Designing a minibinder against nitric oxide synthase

Target sequence, nitric oxide synthase (possibly a single domain): MQVSIIYDSVFGNTERIARAIGSAFAPQDVQIIKITAADPAQVSAADLLIVGSPTRGFKATPAINTFLAKIPAQGLKGIKTAAFDTRIAENDISNKLLRFLMKTFGYAAHPIATRLQKKGGTQVSAPEGFYVEDSRGPLKNREPERATEWAKSILSSGKFS

Starting binder, 70 residues: MKKLTKEQVIEAGKKFLEYAKAHKIELAFKTPEEFLKMYKEGKYDAAIEAIKKLAKIFSDKEKKLLFQQQ

Predicted structure:
Amino acid sequence: MQVSIIYDSVFGNTERIARAIGSAFAPQDVQIIKITAADPAQVSAADLLIVGSPTRGFKATPAINTFLAKIPAQGLKGIKTAAFDTRIAENDISNKLLRFLMKTFGYAAHPIATRLQKKGGTQVSAPEGFYVEDSRGPLKNREPERATEWAKSILSSGKFS
Amino acid sequence: MKKLTKEQVIEAGKKFLEYAKAHKIELAFKTPEEFLKMYKEGKYDAAIEAIKKLAKIFSDKEKKLLFQQQ
Repeated sequence: MQVSIIYDSVFGNTERIARAIGSAFAPQDVQIIKITAADPAQVSAADLLIVGSPTRGFKATPAINTFLAKIPAQGLKGIKTAAFDTRIAENDISNKLLRFLMKTFGYAAHPIATRLQKKGGTQVSAPEGFYVEDSRGPLKNREPERATEWAKSILSSGKFS
Repeated sequence: MKKLTKEQVIEAGKKFLEYAKAHKIELAFKTPEEFLKMYKEGKYDAAIEAIKKLAKIFSDKEKKLLFQQQ
């Protein structure tokens, strides 16, 4: 089984989550690919494609969005998909309007998952978010461990290959 | 972007108008129904433009949470 994890990261938090996710798939063939090195052809080589991004203005980074747009129609047919993001917890936001906006417009992982599905992918897990303490991090306590556990749950589900 | 239900869009429009009125900020719409029409015309940008106009009420830290995340 081949697992590809494609991510963008601005301050390193999403990268740490991507690496924690990758650690769950050993001894599987795992490629952890920063968005700047990502190639749409690599999606066709994977049995499981995981895409992650920090949340910026309720969506993924421009680089992740551009990469997803370049995937051909049906380019993910036969490929299992999952999506994640890094985010601020809503309960950490004291401003009522800002908290309402985050609840209403959401985070990067859901649009990523939707776009993977529209390109023919079979979603095998609900989109997941991993928490940072502040806009630049650090990650909240034990979020890398929670990411590893999330990835193990995907592997054990038997919904892939 | 998360796709919103009609009810969610109306509620967002109400919130935008409530805060805009309280802070004397002009929006491109005057009723939640006008916001719904703008949103349905394929313009998630209507929501983003309203948020940008209301961003004046956020602190610098809150703006970073909204627009510059990890």

The target site has a hydrophobic patch formed by Leu97, Leu98, Phe100, Leu101 and Phe105, with loops nearby that carry Thr55, Arg56, Asn95, Asp134 and Ser135. All structures and binding outcomes here are computed rather than measured. Each step makes one or two swaps in the best design so far, and only predicted improvements are carried forward.

1. What do F16I and Q70V do to the starting design? Prediction: binding is expected to stay about the same, so neither swap is kept. Binder Ile16 holds on to target Leu101 but no longer reaches Phe105. At the binder's tip, Val70 trades a backbone hydrogen bond with target Ser135 for one with Asn13, so gains may offset losses.

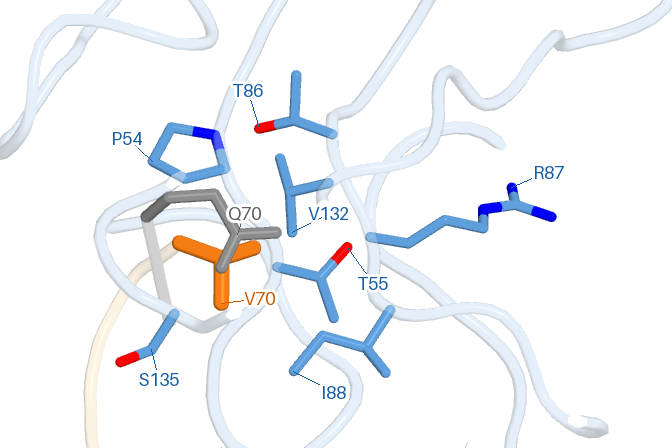
Q70V is shown with the old side chain in gray, the new one in orange, and target residues including Thr55, Thr86 and Ser135 in blue. Each close-up shows one of several predicted models, with close polar atoms joined by dashes; the text follows the consensus of the predictions, so the two can differ.

2. How does the binder fare with K2G and F58I? Prediction: it is predicted to bind far worse. Binder Lys2 only grazes the target, whereas binder Phe58 rests against target Asn95, Leu97 and Leu101. The variant cannot be placed reliably, and this step alone cannot separate the swaps.

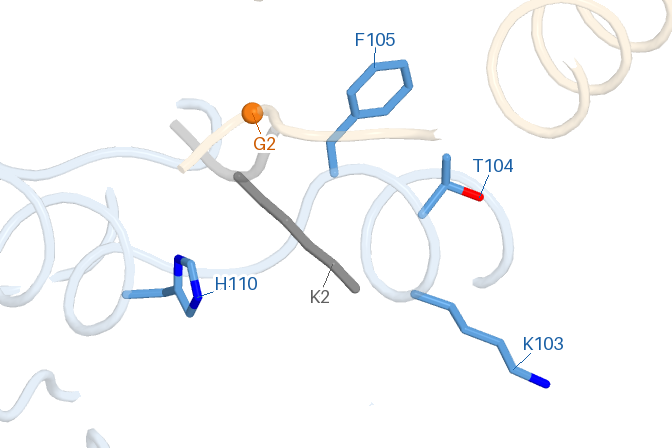
K2G is shown with target Lys103, Thr104, Phe105 and His110.

3. What follows from L4M with L65K? Prediction: the pair is computed to be highly unfavorable. Binder Leu4 lies against target Thr104 and Phe105, and binder Leu65 against target Ile88, Leu98 and Ser135. No dependable bound structure emerges, but putting a charge among those largely nonpolar neighbors of position 65 is a plausible cost.

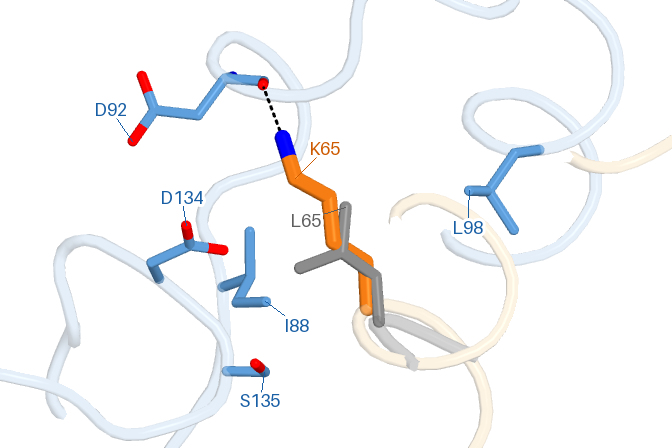
L65K is shown with target Ile88, Leu98 and Ser135.

4. What does F58I do alone? Prediction: a much weaker binder is expected, again with no trustworthy placement. This loop swap is enough to account for the loss in step 2. Branched isoleucine probably cannot replace the flat ring lying across target Asn95, Leu97 and Leu101.

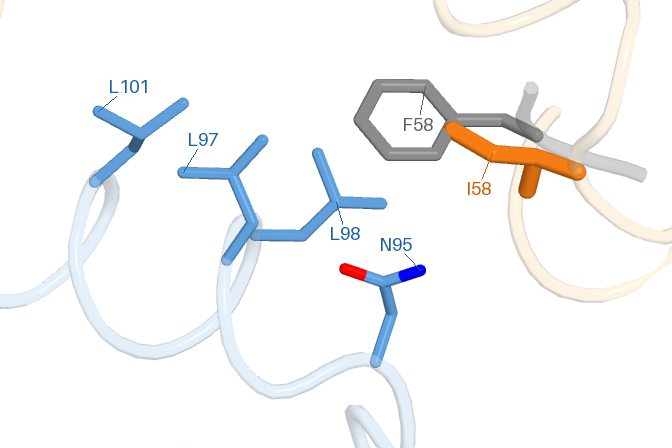
F58I is shown with target Asn95, Leu97, Leu98 and Leu101.

5. How do A12V and L65A affect binding? Prediction: the variant is predicted to bind better and becomes the best design so far. In the binder's first helix, Val12 offers more nonpolar surface to the same target residues, Phe100 and Phe105. Binder Ala65 gives up most of leucine's packing, while the backbones of binder Met1 and Ile57 gain hydrogen bonds to target Phe58 and Asn95, respectively. Neither swap can be credited alone.

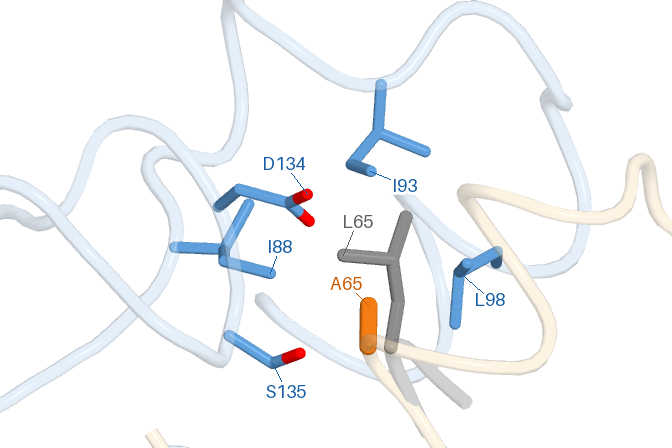
L65A is shown with target Ile88, Ile93, Leu98 and Ser135.

6. What about V12Y with Y19R? Prediction: these swaps are computed to be strongly unfavorable, leaving no reliable model of the complex. Tyrosine may fit poorly where binder Val12 meets target Phe100 and Phe105, or arginine may be a poor substitute for binder Tyr19 against target Leu97.

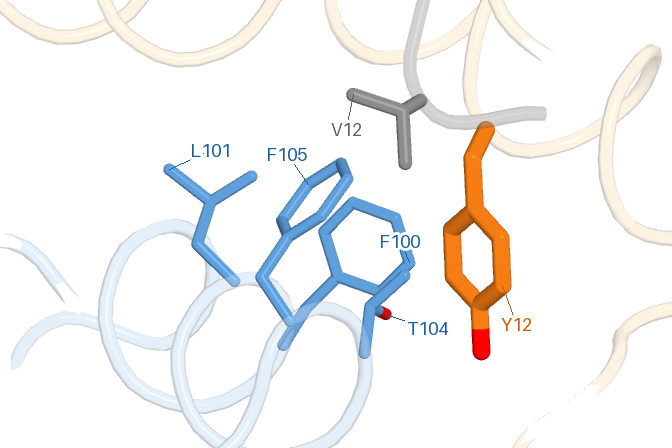
V12Y is shown with target Phe100, Leu101, Thr104 and Phe105.

7. What is the effect of I57L and K64W? Prediction: the design is predicted to bind worse. Binder Leu57 keeps the backbone hydrogen bond to target Asn95. Binder Lys64 only brushes target Asp134 and Ser135, while tryptophan reaches target Phe11 and Arg136. Losses elsewhere, including binder Phe58 against target Leu98, may outweigh that new packing.

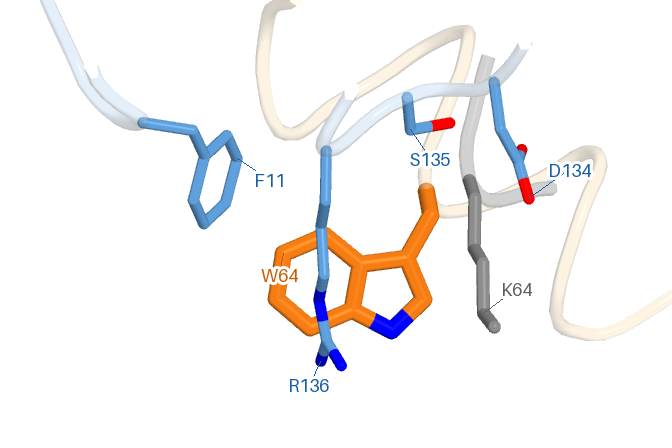
K64W is shown with target Phe11, Asp134, Ser135 and Arg136.

8. How do V12M and Q69S compare with the best design so far? Prediction: they are computed to be roughly neutral and are dropped. Binder Met12 adds target Leu101 to valine's contacts, while binder Ser69 stays against target Val10 and Pro54 but loses Arg56. The effects may cancel.

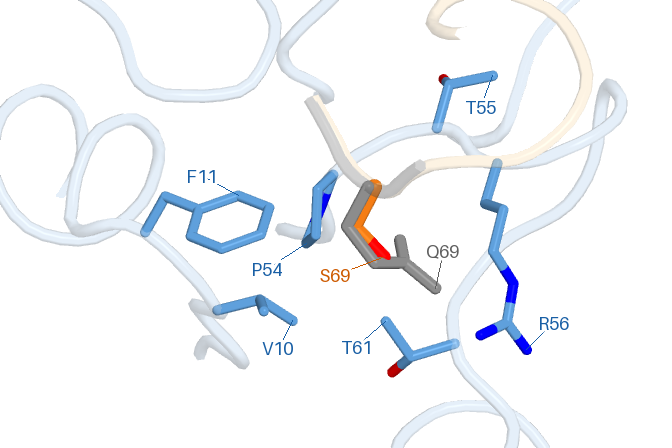
Q69S is shown with target Val10, Pro54 and Arg56.

9. What happens with L54A and E62N? Prediction: a far weaker binder is expected. Binder position 54 loses only a glancing contact with target Leu97. Binder Glu62, in the fourth helix, lies along target Ile93, Asn95 and Leu98 and hydrogen-bonds to Ser94 and the Asn95 backbone. The shorter asparagine retains only Leu98, which suggests that reaching this target loop matters.

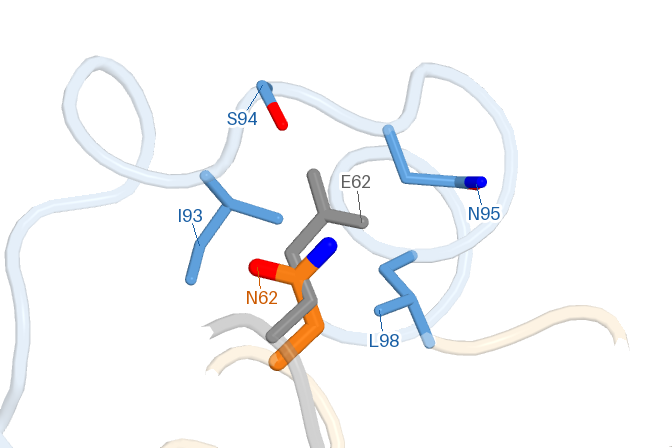
E62N is shown with target Ile93, Ser94, Asn95 and Leu98.

10. What does Q69Y do in the binder's tail? Prediction: the swap is computed to be favorable and is kept. Tyrosine preserves glutamine's contacts with target Val10, Pro54 and Arg56, adds Thr61 and hydrogen-bonds to Arg56. Its ring probably covers this surface more fully. Binder Lys61 also gains a salt bridge to target Asp92.

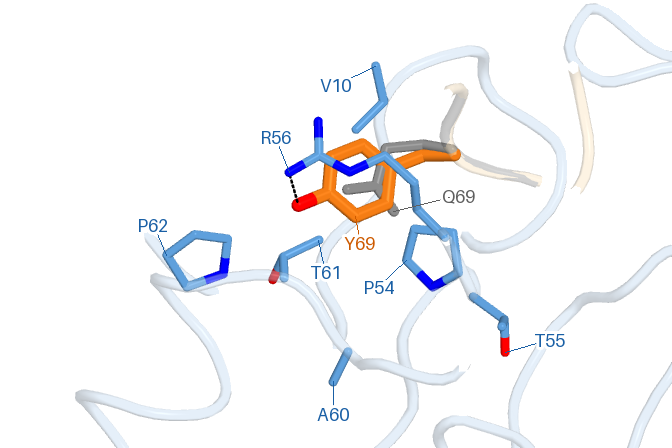
Q69Y is shown with target Val10, Pro54, Arg56 and Thr61.

11. How does the charge reversal K15E turn out? Prediction: the variant is predicted to bind worse. Either side chain touches target Phe100 from the first helix, although binder Tyr44 loses contact with target Lys59. The contacts do not clearly explain the decline.

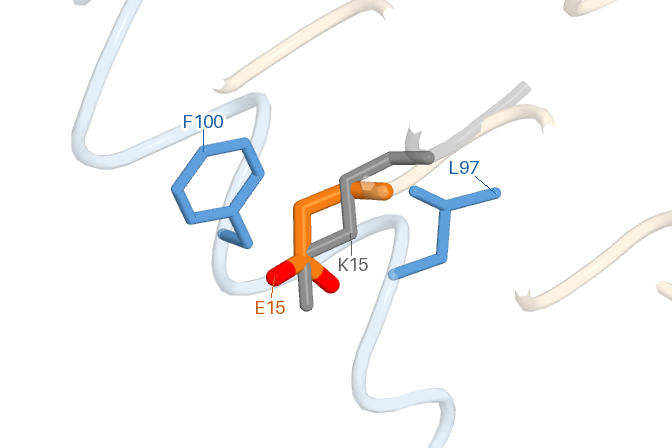
K15E is shown with target Leu97 and Phe100.

12. What comes of Y69D? Prediction: this is expected to be a weaker binder. Aspartate still meets target Val10, Pro54 and Arg56, but loses Thr61 and the hydrogen bond to Arg56. A negative charge near that arginine apparently does not make up for the ring.

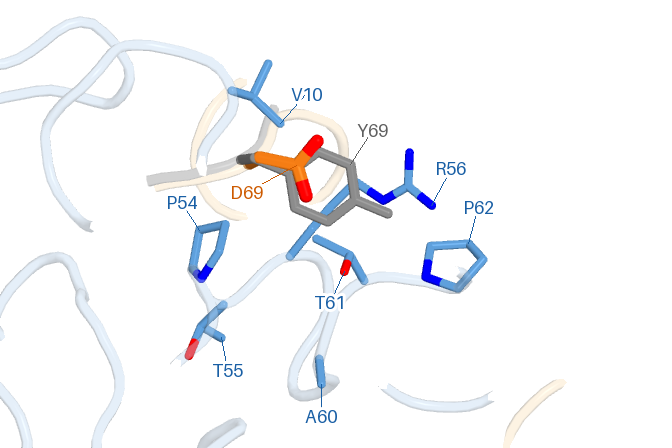
Y69D is shown with target Val10, Pro54, Arg56 and Thr61.

13. What do K64R and A65V do in the fourth helix? Prediction: the design is predicted to bind better, and both swaps carry forward. Binder Arg64 keeps the salt bridge that lysine now makes with target Asp134 and adds contact with Ser135. Binder Val65 retains its backbone hydrogen bond to target Gly57 and extends its packing from Ile88 to Leu98 and Met102. Either swap could supply the gain.

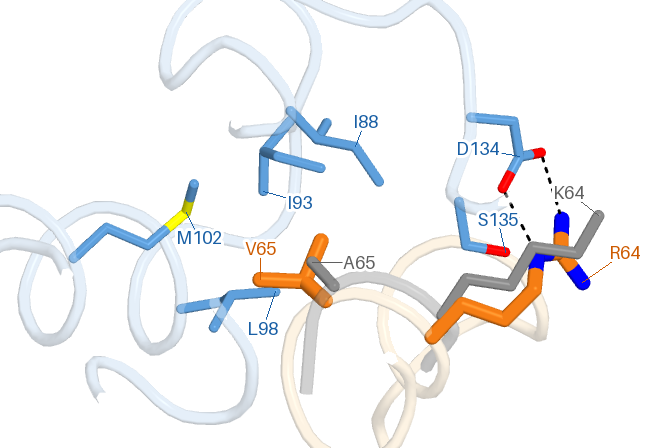
A65V and K64R are shown with target Ile88, Leu98, Met102, Asp134 and Ser135.

14. How does F16W with K61N fare? Prediction: the combination is computed to be very unfavorable. Binder Trp16 touches target Leu97 as well as Leu101, but binder Asn61 loses lysine's packing against target Ile88 and its hydrogen bond to the Glu133 backbone. Shorter reach at position 61 or crowding at position 16 may be responsible.

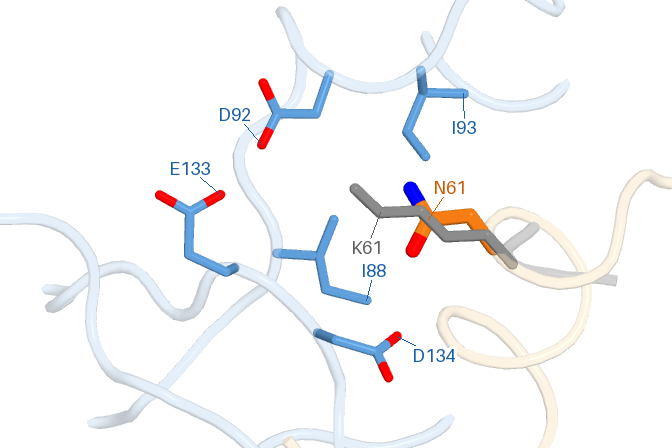
K61N is shown with target Ile88, Asp92 and Glu133.

15. What is the result of Y69W? Prediction: binding is expected to be essentially unchanged, so tyrosine stays. Tryptophan spreads onto target Thr55, Ala60 and Pro62 but lacks the hydrogen bond to Arg56. Together with steps 10 and 12, this suggests that an aromatic ring matters more than that particular bond.

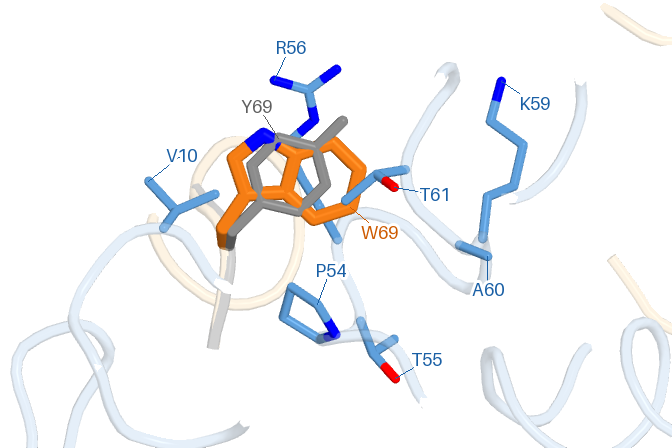
Y69W is shown with target Pro54, Thr55, Arg56 and Ala60.

16. What about I51V with R64K? Prediction: the variant is predicted to bind about equally well and is not adopted. In the third helix, binder Val51 nearly loses touch with target Leu101, while binder Lys64 maintains the salt bridge to target Asp134. Either positive side chain seems to serve.

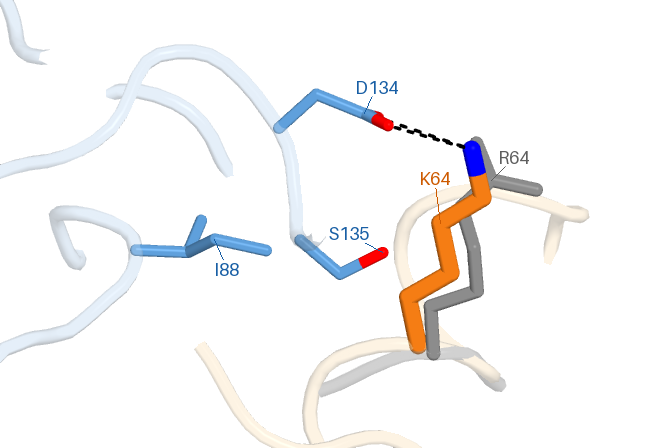
R64K is shown with target Ile88, Asp134 and Ser135.

17. What follows from F16S and F58L? Prediction: the design is predicted to bind much worse. Small, polar Ser16 in the binder gives up the packing against target Leu101, and binder Leu58 keeps target Asn95 and Leu98 but misses Leu97. Removing both rings probably leaves the hydrophobic patch poorly covered.

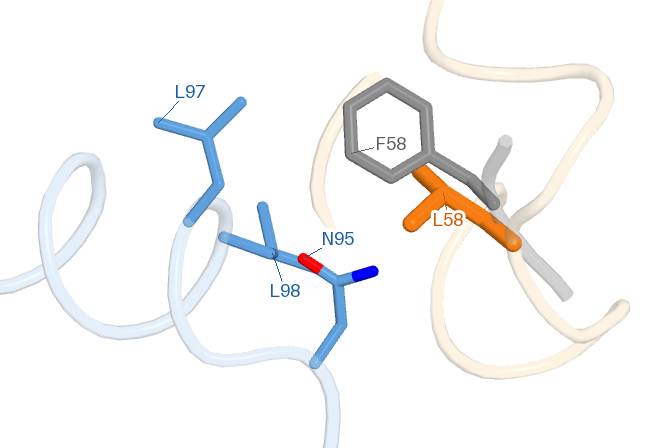
F58L is shown with target Asn95, Leu97 and Leu98.

18. How do E11Y and E62Q affect the design? Prediction: they are computed to be unfavorable. Binder position 11 contacts target Phe100 either way. Binder Gln62 stays against target Ile93 and Leu98 but loses both packing and hydrogen bonding with Asn95. As in step 9, glutamate appears to suit this loop better than an amide, though neither step isolates it.

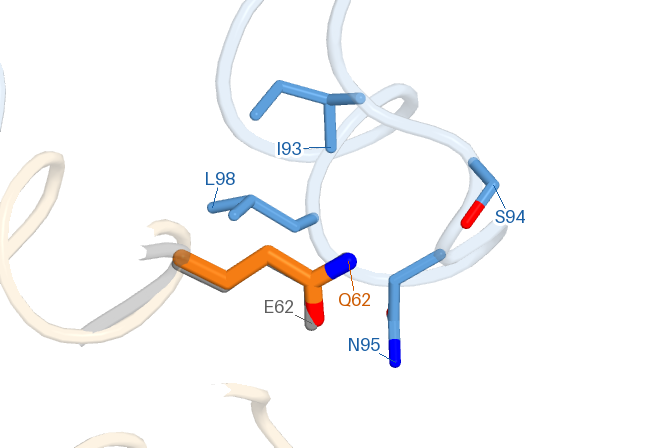
E62Q is shown with target Ile93, Ser94, Asn95 and Leu98.

The best design overall comes from step 13. It carries A12V, K64R, L65V and Q69Y and is predicted to bind far better than the start, with a confidently modelled interface.

Final binder: MKKLTKEQVIEVGKKFLEYAKAHKIELAFKTPEEFLKMYKEGKYDAAIEAIKKLAKIFSDKEKRVLFQYQ

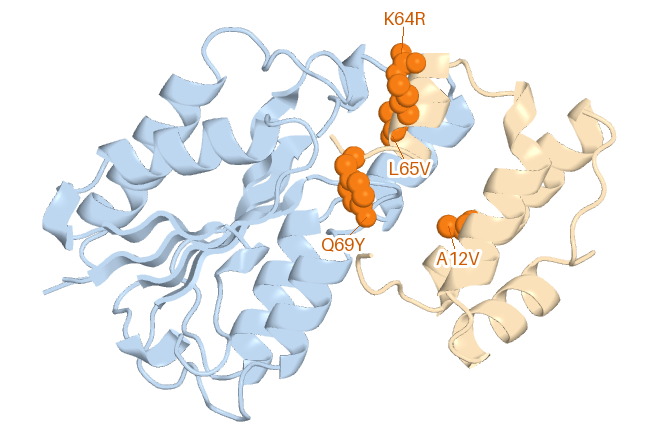
The final complex is shown with the target in pale blue, the binder in pale orange and the side chains that differ from the start as orange spheres.

The predictions favor a binder that covers the target's hydrophobic patch and reaches into the neighboring loops. Single swaps give the clearest evidence: the binder does best with phenylalanine at position 58 against target Asn95 and Leu97, tyrosine or tryptophan at 69 against target Val10, Pro54 and Arg56, and lysine rather than glutamate at 15. Paired swaps suggest valine or methionine at binder position 12, a hydrophobic residue such as phenylalanine at 16, and valine at 65. They also support binder Lys61 and Glu62 for hydrogen bonds to the target backbone, and a positive charge at binder position 64 facing target Asp134.

The predictions argue against isoleucine at binder position 58 and aspartate at 69. Less certainly, because these swaps come in pairs, they also disfavor leucine at 58, lysine at 65, amides at 61 or 62, serine at 16, tyrosine at 12, and tryptophan at 16 or 64.